The target is a YlxR family protein from Glycomycetaceae.

Target sequence: MKQTKGAARVRSPREEVDLPVVRNARPIRTCAGCRKRTTADRLLRIVADPTSRTGGEPVRLLPDPKRRLSGRGVHVHRSGQCLELALRKRALGRALRVEGKVDAGAVRTFFDSEA

Starting minibinder: NEGEEEEEEEEEEIPATEMMIRFIMKLVKRSKDVEELFDNIMELLKYMESPQYLIYYLEDVEDLLLDEGKEQLAKEYREVFREKADEVERRYAQ

Computed backbone of the complex, before any changes:
């Protein structure tokens, strides 16, 4: 009995939009430090810790290597050089919509622990 | 440089990543249901040679919802994403 017809008529992209098979659909992101574009798997996602947004204190940045943490993210190469460049340019706080200073200590510790 | 295939489109300046984001943004702008949004984005697997990259596009959706001012949907989406992301990554990262 039971085969189903409901699933057999999925709207093909060809009915509204022709979307070819996409080659090289690698997720490209821009490093906030050096500004170069590369694939997302070569970058670390960083988010702002919402529990540290109490006034007067720098907002703590969290490394998000599994890309599961909530909120806006910003990306940097996994190198201290790119992290420090992004901090000097204030690019991390700007991208994360932080109005004050940020504290990158946890991210630095994360890079050190990857050795 | 180029390494364009035989079917060069009218533009080389729109890389595959930007095509994917444009489709996702259309869904983000129209959607009022995060489960439906997630499922519609999962349909992109049919058009990807490298399905292991889908999880990164699913990750981008929260930021896109926030950029559109849809904060409540973004919170709901993050919950759906967190619930399903490990399975998606496990199934397609190999």
């Amino acid at each position: 009995m039971k085969q189903t017809k409901g699933a057999a008529r999925v709207r093909s992209p060809r009915e509204e939009v022709d979307l070819p098979v996409v080659r090289n659909a690698r997720p490209i992101r821009t490093c906030a430090g050096c500004r170069k574009r590369t694939t997302a798997d070569r970058l670390l996602r960083i988010v702002a810790d919402p529990t540290s947004r109490t006034g007067g204190e720098p907002v703590r940045l969290l490394p998000d290597p599994k890309r599961r943490l909530s909120g806006r993210g910003v990306h940097v190469h996994r190198s201290g050089q790119c992290l420090e460049l992004a901090l000097r340019k204030r690019a991390l706080g700007r991208a994360l919509r932080v109005e004050g200073k940020v504290d990158a200590g946890a991210v630095r510790t994360f890079f050190d622990s990857e050795a | 440089n180029e390494g364009e295939e035989e079917e060069e489109e009218e533009e080389e300046e729109i890389p595959a990543t930007e095509m994917m984001i444009r489709f996702i943004m259309k869904l983000v702008k129209r959607s009022k249901d995060v489960e439906e949004l997630f499922d519609n984005i999962m349909e992109l697997l049919k058009y990807m040679e490298s399905p292991q990259y889908l999880i990164y596009y699913l990750e981008d959706v929260e930021d896109l919802l926030l950029d559109e001012g849809k904060e409540q949907l973004a919170k709901e989406y993050r919950e759906v994403f967190r619930e399903k992301a490990d399975e998606v990554e496990r199934r397609y990262a190999q």

Every structure and binding effect here comes from computation, not from measurement.

## Methionine at 66

Should I expect p.Leu66Met to boost the binder's affinity? No, a decline is predicted. Leu66, in the binder's third helix, rests against target Arg72, and so does methionine. Binder Met20 even picks up target Ala25, so the contacts don't explain the drop. Leucine stays.

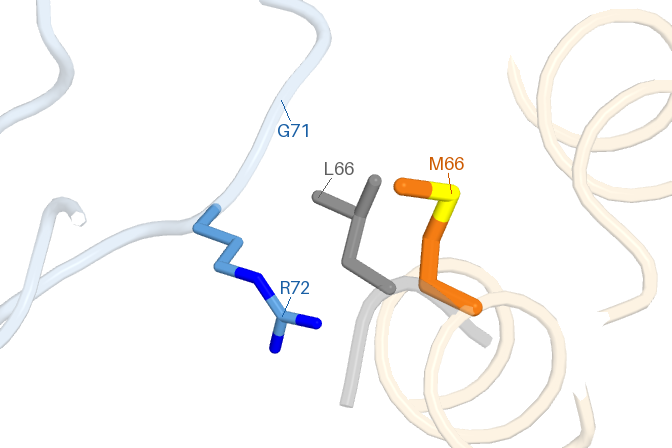
p.Leu66Met beside target Gly71 and Arg72, with the old side chain in gray, the new one in orange and target residues in blue. Only one of the repeated predictions is pictured each time, with dashes for its possible hydrogen bonds; the text counts only contacts that most of the models share.

## Positions 19, 53 and 85

Are p.Met19Lys, p.Tyr53Gly and p.Ala85Gly together expected to enhance or reduce affinity? To reduce it, and no reliable pose emerges. Binder Met19 had grazed target Leu19, Tyr53 had engaged target Arg26 and Pro27, and Ala85 had touched target Arg68. Glycine removes packing surface and tends to loosen helices, but no single edit can be blamed. All are dropped.

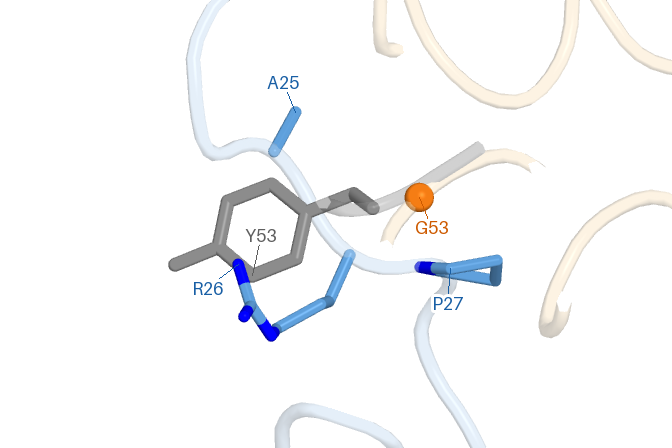
p.Tyr53Gly with target Ala25, Arg26 and Pro27.

## Phenylalanine at 10

Does p.Glu10Phe hurt binding? No, it is predicted to help. Glu10, in the binder's opening loop, has no lasting contact, whereas phenylalanine lies against target Ile28, Thr38 and Thr39. The ring plausibly covers nonpolar surface that glutamate leaves exposed. This becomes the best design so far.

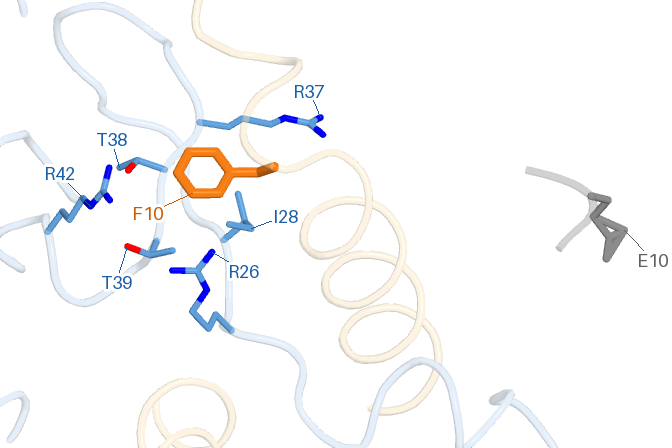
p.Glu10Phe near target Ile28, Thr38 and Thr39, with the old binder overlaid on the new pose.

## Lysine at 62

Does p.Glu62Lys leave binding unchanged? No, predicted binding falls sharply, and the model finds no dependable pose. Glu62, in the binder's third helix, sits against target Ser70 and Gly71 and hydrogen-bonds to the Gly71 backbone. Lysine cannot accept that bond, and its positive charge is probably unwelcome on this arginine-rich surface. Glutamate stays.

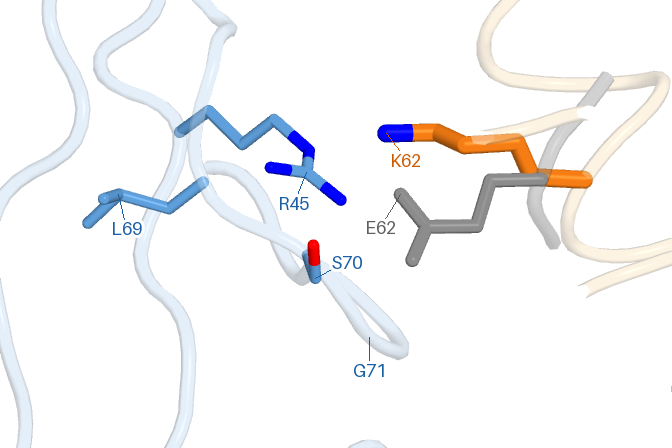
p.Glu62Lys with target Arg45, Leu69, Ser70 and Gly71.

## Tryptophan at 36

Could p.Glu36Trp cost the binder some of its grip? Yes, the predicted grip loosens. Neither side chain holds a contact with the target from this spot in the second helix. Yet the pose shifts, and binder Phe10, Glu13 and Ile14 all come off target Ile28, suggesting an indirect cost. The edit is dropped.

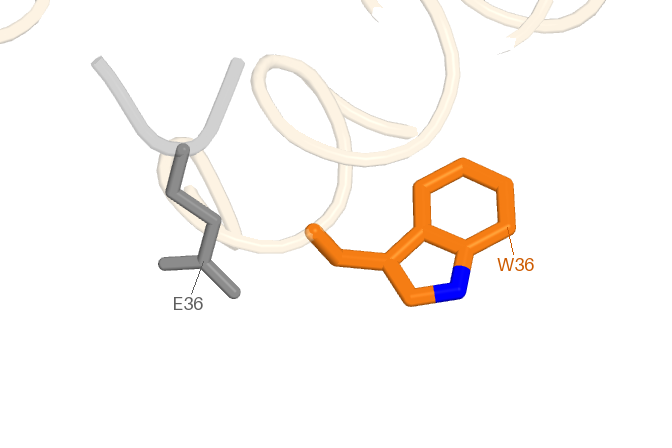
p.Glu36Trp, with the old binder overlaid on the new pose and no target residue near enough to draw.

## Tyrosine at 36

Should I expect p.Glu36Tyr to boost binding? No, expect a decline. Tyrosine also finds no steady partner, and the pose moves again: binder Phe10 leaves target Thr38, while Glu13 and Ile14 leave target Ile28. Both aromatics seem to disturb docking from a distance, so Glu36 remains.

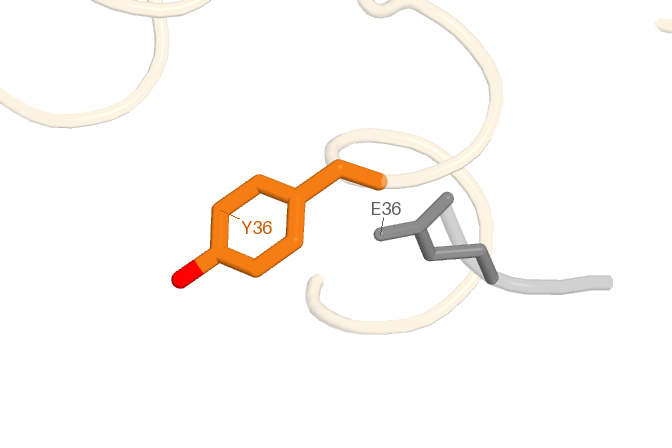
p.Glu36Tyr, with the old binder overlaid on the new pose and the target too distant to draw.

## Methionine at 10

Is p.Phe10Met expected to enhance or reduce affinity? It is expected to reduce it. Methionine keeps target Ile28 and Thr38 but trades Thr39 for Arg37, and binder Glu59 loses its hydrogen bond to target His75. A flexible chain may cover this patch less well than a flat ring. The best design so far keeps Phe10.

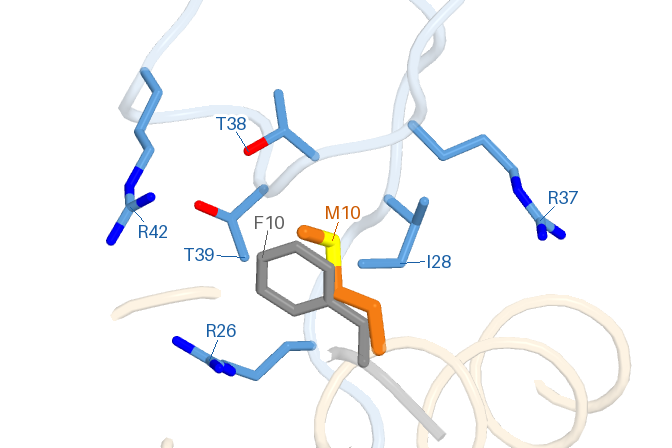
p.Phe10Met among target Ile28, Arg37, Thr38 and Thr39.

## Tryptophan at 78

Does p.Arg78Trp hurt binding? Yes, according to the prediction. Arg78, in the binder's fourth helix, leans on target Ser70, and tryptophan extends that contact to Arg68 and Leu69. But the pose shifts, costing binder Thr17 its hydrogen bond to target Ile28 and Ala85 its contact with target Arg68. The local gain apparently comes at the expense of the wider fit, and arginine stays.

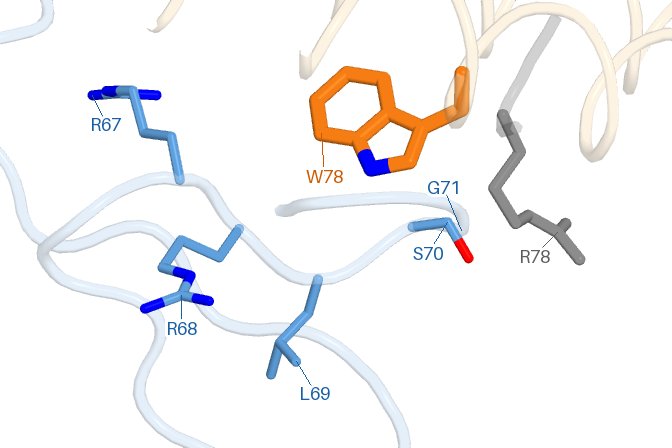
p.Arg78Trp alongside target Arg67 through Gly71.

## Aspartate at 13

Does p.Glu13Asp leave binding unchanged? Yes, the prediction is about the same. In the binder's first helix, either acid forms a salt bridge with target Arg26 and touches Ile28. Aspartate adds a hydrogen bond to the Arg26 backbone, while binder Met20 loses target Val22. Either length seems to serve, and Glu13 is retained.

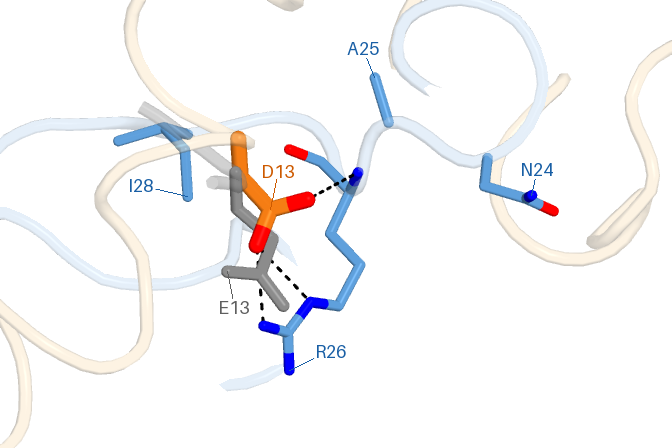
p.Glu13Asp with target Asn24, Ala25, Arg26 and Ile28.

## Positions 44, 49 and 82

Could p.Leu44Tyr, p.Glu49Tyr and p.Arg82Gln together loosen the grip? No, it is predicted to stay much as before. Binder Leu44 only brushes target Pro13, while Tyr44 lies against Pro13, Val17 and Leu19. Tyr49 still touches target Arg23 but gives up glutamate's salt bridge and backbone hydrogen bond. Gln82 bonds to the backbone of target Arg68, where arginine had bonded to Ser70. Gains and losses may cancel, and none of the edits is kept.

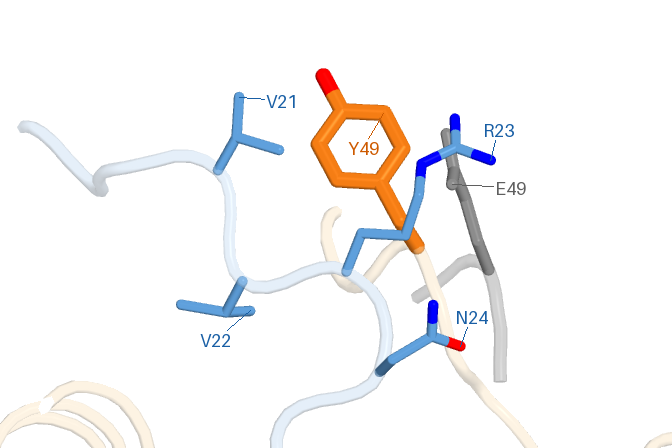
p.Glu49Tyr beside target Val21 through Asn24.

## Asparagine at 82

Should I expect p.Arg82Asn to boost binding? Yes, a large boost is predicted. In the binder's fourth helix, arginine's hydrogen bond to target Ser70 gives way to asparagine nestling against Arg68 and bonding to its backbone. Binder Glu62 and Glu89 gain salt bridges to target Arg45 and Arg67, respectively.

Removing a positive charge here plausibly helps. Glutamine also did that, with no net gain, so either asparagine's shorter reach matters or the accompanying tyrosines masked a benefit. Asn82 joins Phe10 in the best design so far.

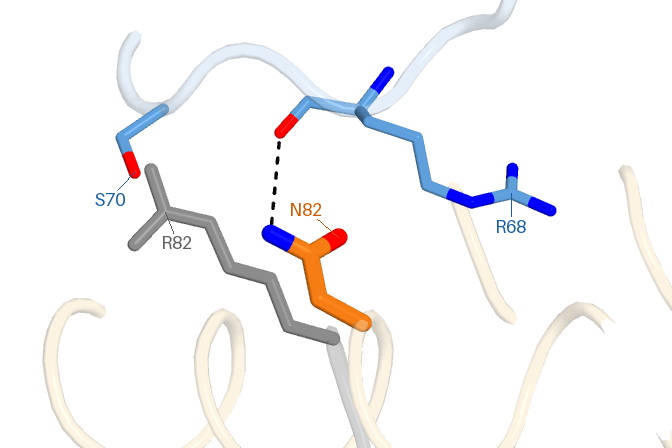
p.Arg82Asn with target Arg68 and Ser70.

## Positions 9, 10 and 17

Are p.Glu9Ala, p.Phe10Asp and p.Thr17Ala together expected to enhance or reduce affinity? To enhance it. Binder Glu9 had no steady partner, but Ala9 touches target Ile28 and forms a backbone-to-backbone hydrogen bond with Arg37. Asp10 gives up the ring's contacts. Ala17 stays on target Ile28 without threonine's hydrogen bond to the Arg26 backbone.

The pose shifts, bringing binder Ala16, Met19 and Leu44 onto target Val21, Val22 and Val17, respectively. This new arrangement apparently does without Phe10, though no edit can take the credit alone. All three enter the best design so far.

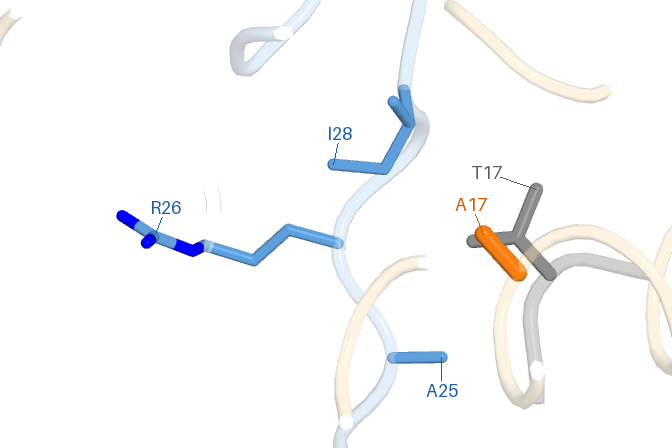
p.Thr17Ala with target Ala25, Arg26 and Ile28.

## Glutamate at 63

Does p.Asp63Glu hurt binding? No, predicted binding is essentially unchanged. From the binder's third helix, aspartate hardly reaches target Gly71, Arg72 and Gly73. The longer glutamate makes a salt bridge with Arg72 and a hydrogen bond to the Gly73 backbone. Binder Ala16, Met19 and Leu44 lose their valine contacts, perhaps offsetting that gain. Asp63 stays.

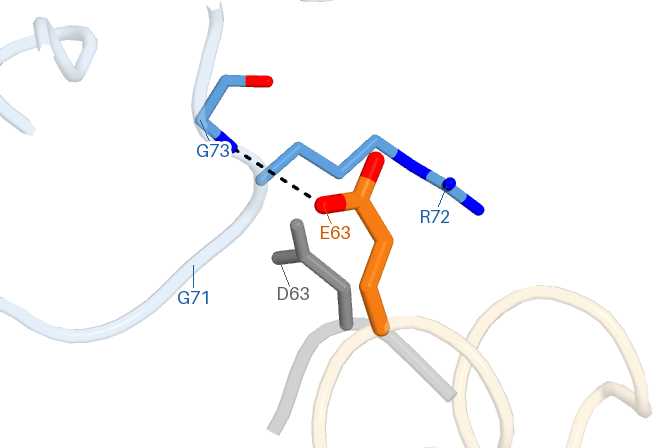
p.Asp63Glu next to target Gly71, Arg72 and Gly73.

## Asparagine at 35

Does p.Glu35Asn leave binding unchanged? Yes, the model sees little difference. Neither residue engages the target from this position in the second helix, and a new salt bridge between binder Glu7 and target Arg42 brings no clear benefit. The edit is not carried forward.

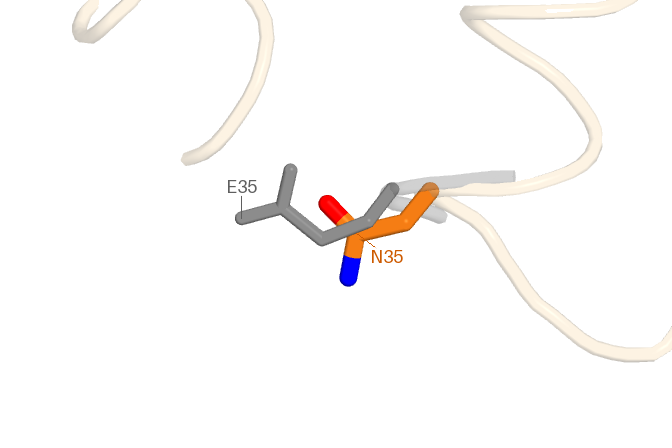
p.Glu35Asn, with no target residue close enough to show.

## Phenylalanine at 20

Could p.Met20Phe cost the binder some grip? Yes, a looser grip is predicted. Met20, in the first helix, spans target Val17 and Val22, whereas phenylalanine keeps Val22 and swaps Val17 for Ala25. The valine contacts of binder Ala16, Met19 and Leu44 also go, though p.Asp63Glu lost those without a net penalty. A rigid ring may fit here less well, and methionine stays.

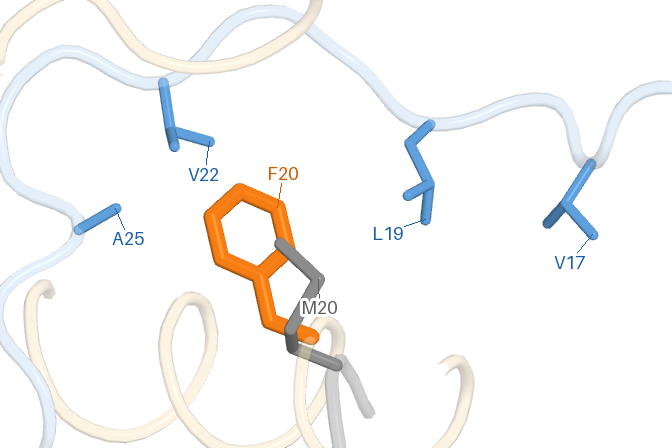
p.Met20Phe among target Val17, Leu19, Val22 and Ala25.

## Tyrosine at 9

Should I expect p.Ala9Tyr to boost binding? No, expect a decline. Tyrosine keeps target Ile28, still hydrogen-bonds to the Arg37 backbone and adds packing against Arg37 and Thr38. The binder's first helix also rearranges its contacts with the target's valines. Bulk may hinder the loop's approach, but the contacts give no clear cause. Ala9 remains.

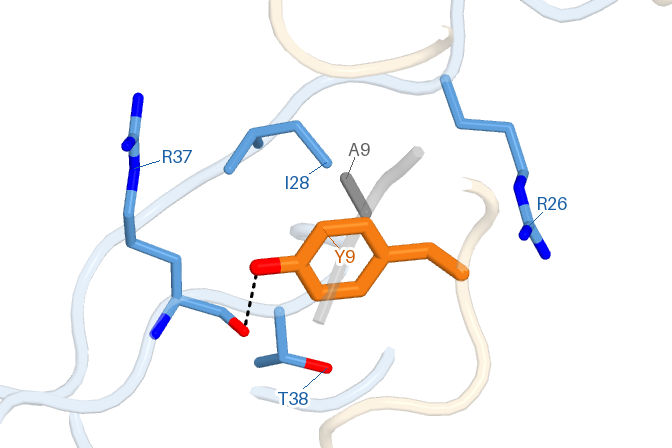
p.Ala9Tyr with target Arg26, Ile28, Arg37 and Thr38.

## What the predictions favor

The best design overall carries p.Glu9Ala, p.Glu10Asp, p.Thr17Ala and p.Arg82Asn relative to the start. It is predicted to bind far better, with a confidently modelled interface.

Final sequence: NEGEEEEEADEEEIPAAEMMIRFIMKLVKRSKDVEELFDNIMELLKYMESPQYLIYYLEDVEDLLLDEGKEQLAKEYREVFNEKADEVERRYAQ

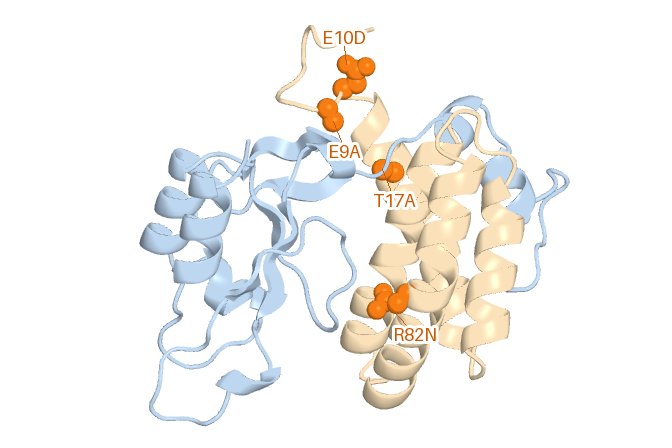
The final complex, with the target in pale blue, the binder in pale orange and side chains that differ from the start as orange spheres.

The predictions favor acids facing this target's arginines. Binder Glu59, Asp60 and Glu62 pair with target Arg29, Arg45 and Arg67 between them, Asp67 with Arg72, and Asp86 and Glu89 with Arg68. Position 13 meets target Arg26 about equally well with either acid. At 82, short, neutral asparagine is favored for reaching the Arg68 backbone.

Packing supplies much of the rest. Binder Tyr53, Tyr56 and Tyr57 gather around target Pro27, Met20 covers target Val17 and Val22, and Leu66 rests on target Arg72. In the final pose, small alanines at 9 and 17 sit against target Ile28.

The predictions argue against lysine at 62, methionine at 66, and aromatic rings at 9, 20, 36 and 78. Extra local contact is favored only when the rest of the interface can accommodate it.